Side-chain swaps in a nanobody designed against a DUF5641 protein

The target was a DUF5641 domain-containing protein from Trichonephila clavipes, possibly a single domain of it: MENQLVLLKDLNTKPLDWPMGSILEVFPGSDGLVRVVNVKTSTGILKRAITKVVPLPIPVDPASVEKNI

The binder began as this nanobody (both chains are numbered sequentially): QVQLQESGGGLVQAGGSLRLSCTVSGRILSYSVMGWFRQAAGKGREFVAAMSVSNGSAYHTDSVKGRFTISKDSAKNTMYLQMNSLKPEDTAVYYCAHGGIVYNLRDRAQYNNWGQGTQVTVSS

A model of the two together, with the target as the first chain:
């Protein structure tokens, strides 16, 4: 299952060392702004602030999953 | 390519109720946002409500909060807008919309697929 690819920002490391993940879902705040997302990584699912993920400019993975809403 | 089709619009008396439907076809990603916007005559398209497809978390604009409810039926691949306590000010063409990554649910520019709209007219 492939979603928007992101890097997980870590202020203690260089950007080339940031782990990769994919966005699984977004959590809108009470004001309509998305501040938190769930990101799938090789070790599991992490809930991260949107400011701590960096979207990659590469295409969404070709194994896109068709699903109902 | 996501395709959207609205239905359920019509003429209703003030205080009445109406349920709009948006049938979805095409590819949907888990992080997608679906929403409702409306456009009154001579006005711009304004945000009504939206939700995260994966978890159903929703946000409604203040003027409809408590009266309108966005929801979905995954088995029918359909999003709904239940509109209660309708007012003449709710008269508009209602559009369903879809976006991938949407950071601001109110920002119409972040939605990249739209239906053709369904007219809702609320008489006094």
């Amino acid at each position: 299952m492939e979603n928007q690819l992101v890097l997980l920002k870590d202020l203690n490391t260089k950007p080339l060392d940031w782990p990769m993940g994919s966005i699984l879902e977004v959590f809108p705040g009470s004001d309509g702004l998305v501040r938190v997302v769930n990101v799938k990584t090789s070790t599991g699912i992490l809930k991260r602030a949107i400011t701590k993920v960096v979207p990659l400019p590469i295409p969404v993975d070709p194994a896109s999953v068709e699903k109902n809403i | 390519q996501v395709q959207l089709q609205e239905s359920g619009g019509g003429l209703v008396q003030a205080g009445g109720s109406l349920r709009l439907s948006c049938t979805v076809s095409g590819r949907i990603l888990s992080y997608s946002v679906m929403g409702w916007f409306r456009q009154a005559a001579g006005k711009g398209r304004e945000f009504v409500a939206a939700m995260s497809v994966s978890n159903g978390s929703a946000y409604h604009t203040d003027s409809v909060k408590g009266r309108f409810t966005i929801s979905k039926d995954s088995a029918k691949n359909t999003m709904y807008l239940q509109m209660n306590s309708l007012k003449p000010e709710d008269t508009a063409v209602y559009y369903c919309a879809h976006g991938g990554i949407v950071y601001n649910l109110r920002d119409r520019a972040q939605y990249n697929n739209w239906g053709q709209g369904t007219q809702v007219t609320v008489s006094s």

All structures, and the effect of every swap, were predicted by computation rather than measured.

Round 1 made Y103→R in CDR3 and left computed binding essentially unchanged. Like tyrosine, arginine lay against target I50 and formed a backbone-to-backbone hydrogen bond with target V34. Its long aliphatic stem could plausibly stand in for the ring. The starting design remained the parent.

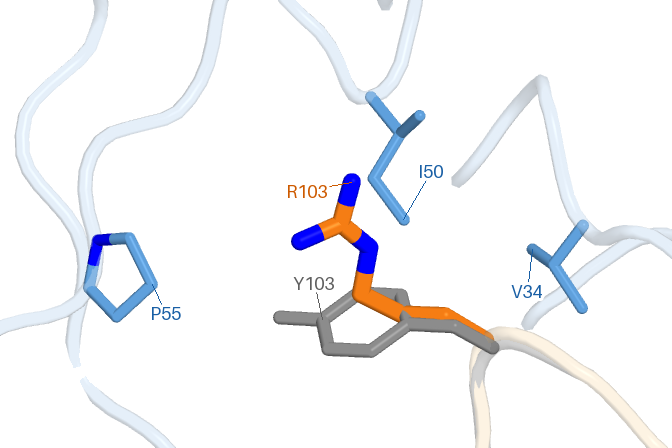
Y103→R near target V34, I50 and P55, with the old side chain gray, the new one orange and target residues blue. Throughout, dashed lines are the polar contacts of just the one model drawn; the text counts only contacts that most of the models share.

In round 2, S52→I + N55→Y in CDR2 lowered computed binding. Both original residues had hydrogen-bonded to the backbone of target V26, and N55 also to target E25. The variant could not be placed reliably, so its contacts were unknown. Larger side chains may have disrupted this close polar fit, and the pair was dropped.

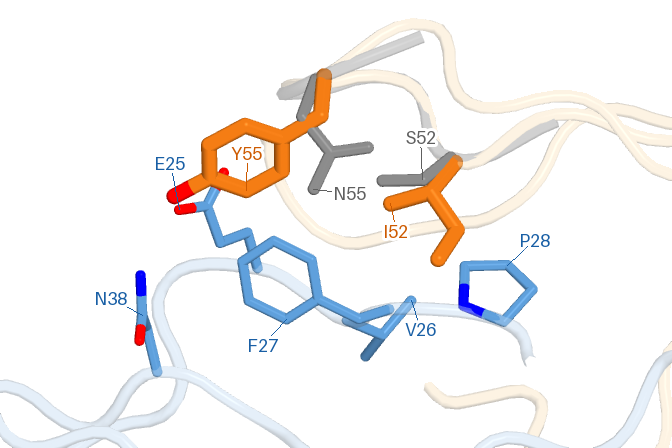
S52→I + N55→Y laid onto the parent's pose, near target E25, V26, F27 and P28.

Round 3, Y31→R + V102→F, was predicted to destabilize the complex. Y31 in CDR1 had rested on target N3, Q4 and I23, whereas V102 in CDR3 only grazed target V34. With no dependable pose for the variant, the loss of one ring could not be separated from the added bulk of another. The parent stood.

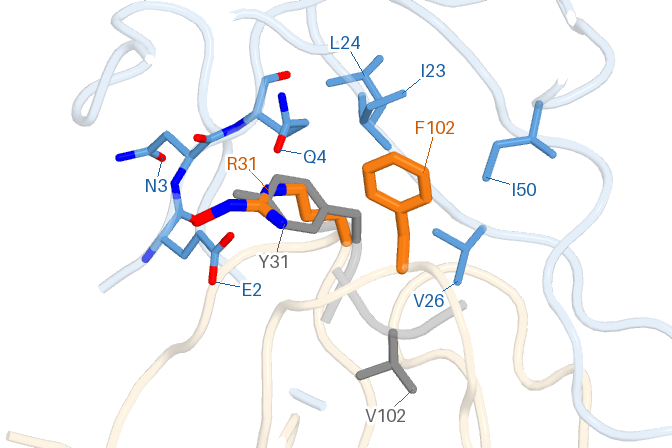
Y31→R + V102→F near target N3, Q4, I23 and V26.

Computed binding went up in round 4 with L105→F in CDR3. Leucine had contacted target P28 and G32 and shared a backbone hydrogen bond with G32. Phenylalanine preserved these and also reached target V26 and V34, suggesting that the broader ring covered this nonpolar patch more fully. Binder Y31 also gained a backbone hydrogen bond with target L24, and binder N55 packed against target E25. This variant became the parent.

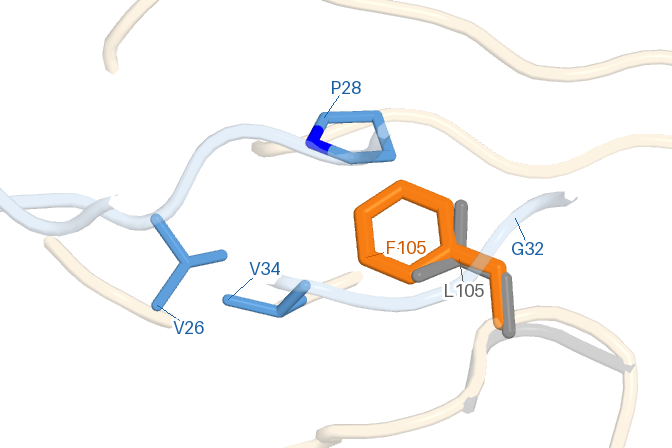
L105→F with target V26, P28, G32 and V34.

Round 5 combined L29→S + I101→P and was predicted to stabilize the complex. In CDR1, leucine's contact with target E2 gave way to serine's light touch on target S64, V65 and E66. In CDR3, proline met target N3, where isoleucine had met Q4 and I23. Binder R27 picked up target K67 and binder Y103 packed on target V34, while binder Y31 left target N3. Proline may have steadied the loop, but the contacts offered no clear explanation. Both swaps were carried forward.

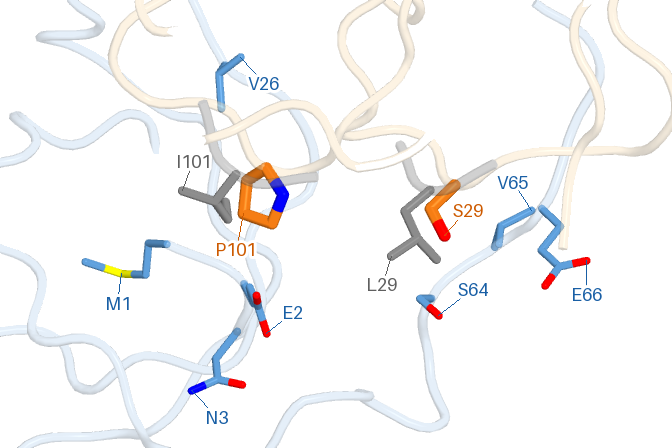
L29→S + I101→P near target E2, N3, S64, V65 and E66.

With S52→E + Y103→N in round 6, computed binding fell sharply. S52 had sat against target V26 and bonded to its backbone, while Y103 had covered target V34 and I50. No credible pose emerged. Glutamate cannot donate serine's hydrogen bond and asparagine offers little nonpolar surface, so either could have been responsible. Neither was kept.

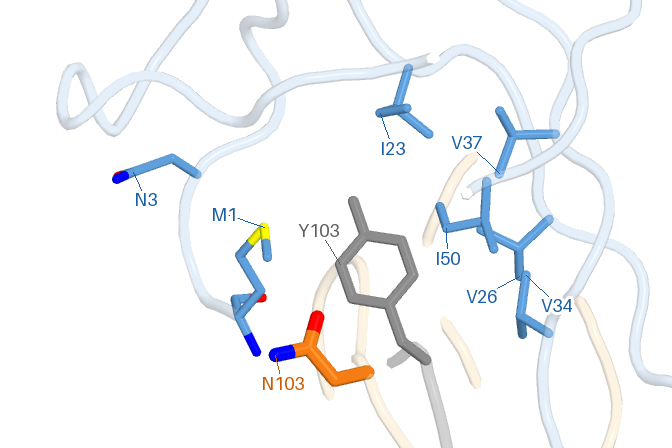
Y103→N laid onto the parent's pose, near target I23, V34 and I50.

Round 7 tested P101→I + Y103→L, and computed binding went down. Leucine retained tyrosine's contacts with target V34 and I50, including the backbone bond. Isoleucine touched target I23 instead of proline's partner N3, and binder Y31 gained contacts with target E2 and N3. These changes did not account for the decline, though reduced loop rigidity or a smaller side chain at 103 might have. The parent was retained.

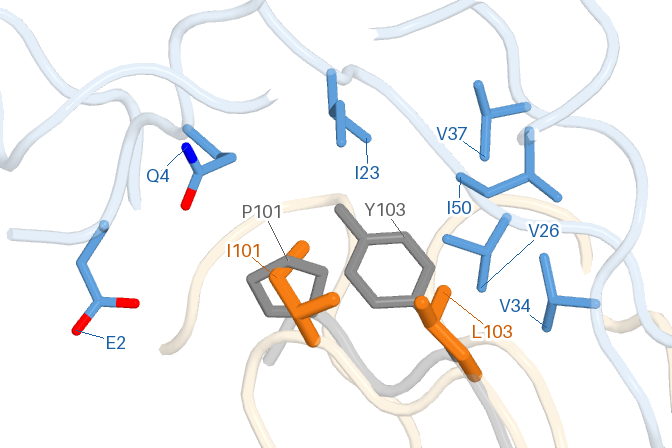
P101→I + Y103→L near target I23, V34 and I50.

The CDR1 pair S29→G + S30→R, in round 8, was predicted to destabilize the complex. Position 29 made only glancing contact before and after. Binder S30 had hydrogen-bonded to the backbones of target L24 and V65, whereas arginine lost those bonds and lay against target K67, where like charges probably repelled. Binder I28 also lost its backbone bond with K67. Glycine's flexibility may have contributed, and both swaps were discarded.

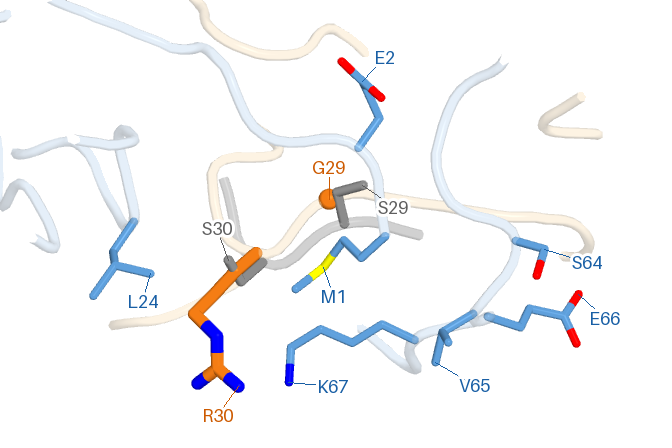
S29→G + S30→R near target E2, L24, V65 and K67.

Computed binding also declined in round 9, with I28→T + S54→Y. In CDR1, threonine kept isoleucine's contacts with target K67 and I69 and added a hydrogen bond to the K67 backbone. In CDR2, tyrosine packed against target E25 and K67 but gave up serine's hydrogen bond to E25. That lost bond was a plausible cause, although not an isolated one. The parent was unchanged.

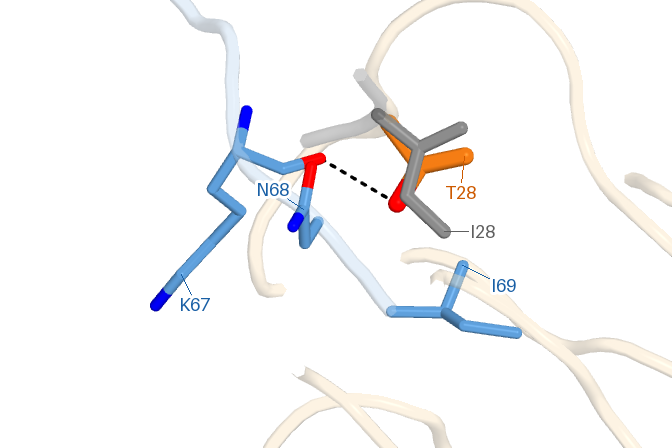
I28→T beside target K67, N68 and I69.

Round 10 introduced S57→Y in CDR2, with no appreciable change in computed binding. Serine had touched target P28, and tyrosine extended the contact to target F27. The position evidently had room for a ring but gained little from it, so serine stayed.

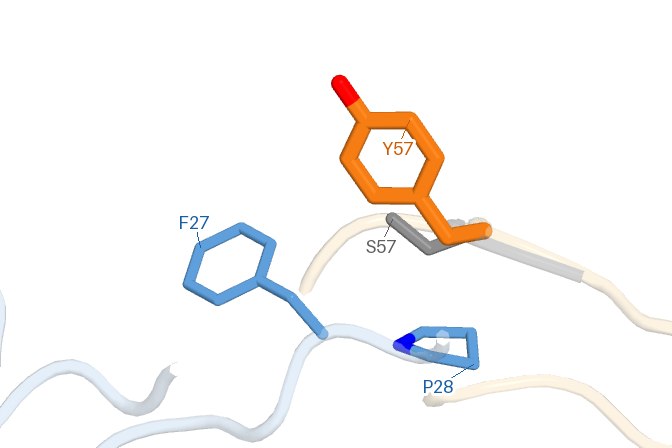
S57→Y beside target F27 and P28.

In round 11, S57→N + V102→A was predicted to destabilize the complex severely. S57 had contacted target P28, and V102 had only brushed target V26 and V34. The variant had no trustworthy pose. Since position 57 had tolerated tyrosine, suspicion fell on V102, which may have supported the shape of CDR3, but an effect of asparagine could not be excluded. The pair was rejected.

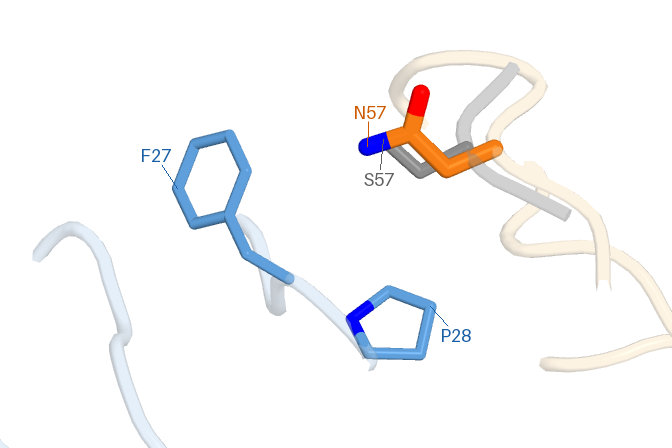
S57→N beside target F27 and P28.

Round 12 made R27→T + Y31→H in CDR1, and computed binding rose. Threonine gave up arginine's packing on target E66 and K67 and found no stable partner. Histidine kept tyrosine's contacts with target Q4, I23 and L24, added packing on target N3, and hydrogen-bonded to the Q4 backbone. Binder S30 gained a hydrogen bond to target N3, while binder P101 lost that residue and framework S74 lost its bond to target N68. The smaller polar ring appeared to suit the target's N-terminal segment, though either swap could have supplied the gain. This became the parent.

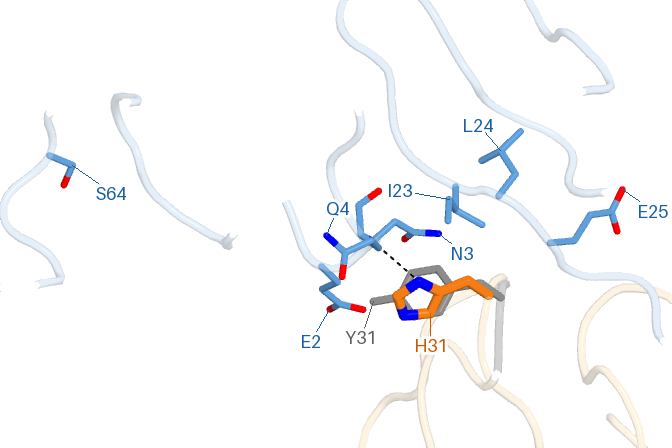
Y31→H among target N3, Q4, I23 and L24.

A large drop in computed binding followed I28→T + N104→S in round 13. Neither residue at position 28 held a consistent target contact. In CDR3, N104 had packed on target L33, which the shorter serine scarcely reached. Binder S30 also lost its bond to target N3, and binder H31 exchanged its hold on target Q4 for a bond to the I23 backbone. Either swap may have shifted CDR1, and neither was adopted.

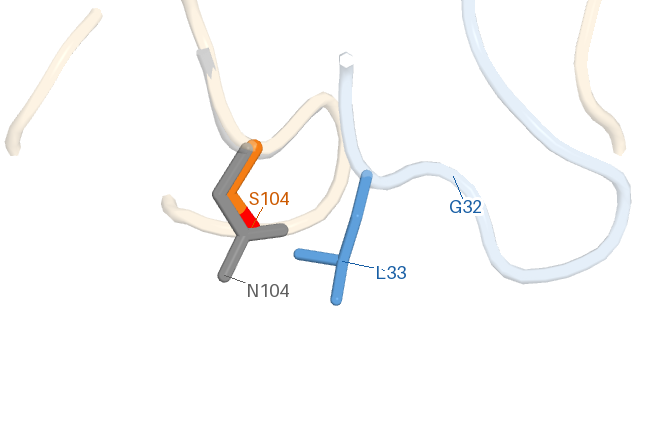
N104→S beside target G32 and L33.

The single swap Y103→E, in round 14, was predicted to destabilize the complex strongly. Glutamate kept the backbone bond with target V34 but lost tyrosine's packing on target I23, V34 and I50. The hydrogen bonds from binder S30 and H31 to target N3 and Q4 also disappeared. Given arginine's earlier tolerance, the likely problem was a shorter, negatively charged side chain that could not cover this hydrophobic surface. Tyrosine was retained.

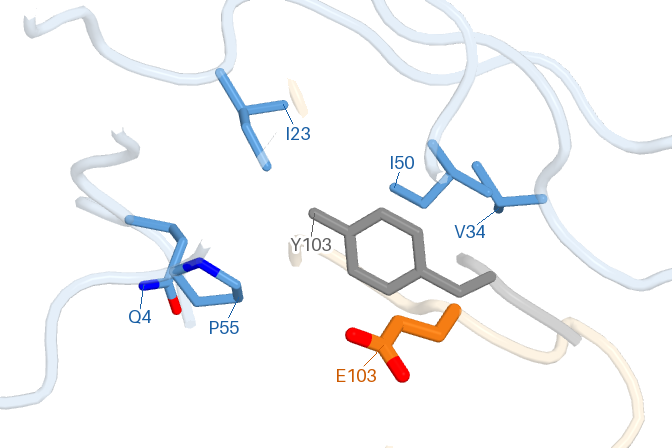
Y103→E near target I23, V34 and I50.

Round 15, V33→G + S54→F, sent computed binding steeply down. V33 in CDR1 had barely reached target V26, and S54 had hydrogen-bonded to target E25. The variant's placement was too uncertain to interpret. Phenylalanine could not supply that bond, echoing round 9, and glycine may have loosened CDR1. The parent stood.

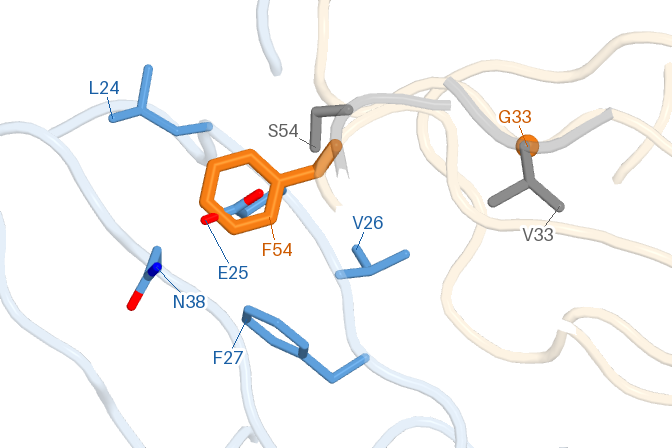
V33→G + S54→F laid onto the parent's pose, near target E25, V26 and F27.

Round 16 restored two starting residues with H31→Y + P101→I, and computed binding was much lower. Tyrosine packed on target E2, Q4 and I23 but lacked histidine's hydrogen bonds to target Q4 and L24. Isoleucine added target I23 to proline's contact with Q4, while binder Y103 lost its packing on target I23 and V34, and binder S30 its bond to target N3. Isoleucine may have displaced Y103, but the two effects were not separated. Both reversions were dropped.

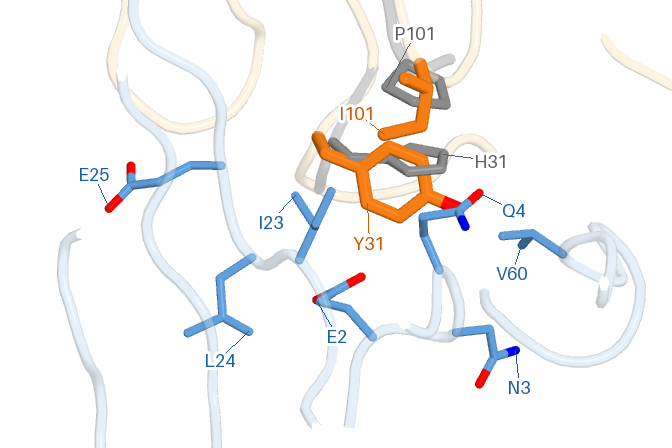
H31→Y + P101→I near target N3, Q4, I23 and L24, with the parent laid onto the variant's pose.

The best design was the round 12 variant, carrying R27→T + L29→S + Y31→H + I101→P + L105→F. Its computed binding was far above that of the starting design, although its interface was modelled with only moderate confidence. Its sequence was: QVQLQESGGGLVQAGGSLRLSCTVSGTISSHSVMGWFRQAAGKGREFVAAMSVSNGSAYHTDSVKGRFTISKDSAKNTMYLQMNSLKPEDTAVYYCAHGGPVYNFRDRAQYNNWGQGTQVTVSS

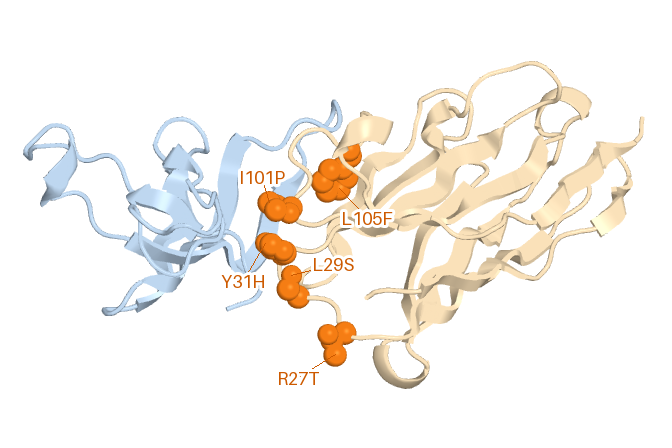
The final complex, with the target pale blue, the binder pale orange and side chains that differ from the start as orange spheres.

Overall, the predictions favored broad nonpolar side chains in CDR3 and compact hydrogen-bonding ones in CDR1 and CDR2. Single swaps gave the clearest evidence: binder position 105 preferred phenylalanine to leucine over target V26, P28, G32 and V34, and position 103 needed a ring or long side chain reaching target I50. Both also anchored the loop through backbone hydrogen bonds. Paired swaps pointed, less firmly, to binder S30 and H31 against target N3, Q4 and L24, binder S52, S54 and N55 along target E25 and V26, binder N104 on target L33, and proline at 101. Contacts with the target's C-terminal tail did not persist in the best design.

The predictions argued against glutamate at binder position 103 and, more tentatively, against arginine at 30, bulky replacements at 52, 54 and 55, and changes to the lightly contacting V33 and V102. They favored added bulk where it covered the hydrophobic patch around target V34, with small polar side chains preserved along the target's E25–V26 strand.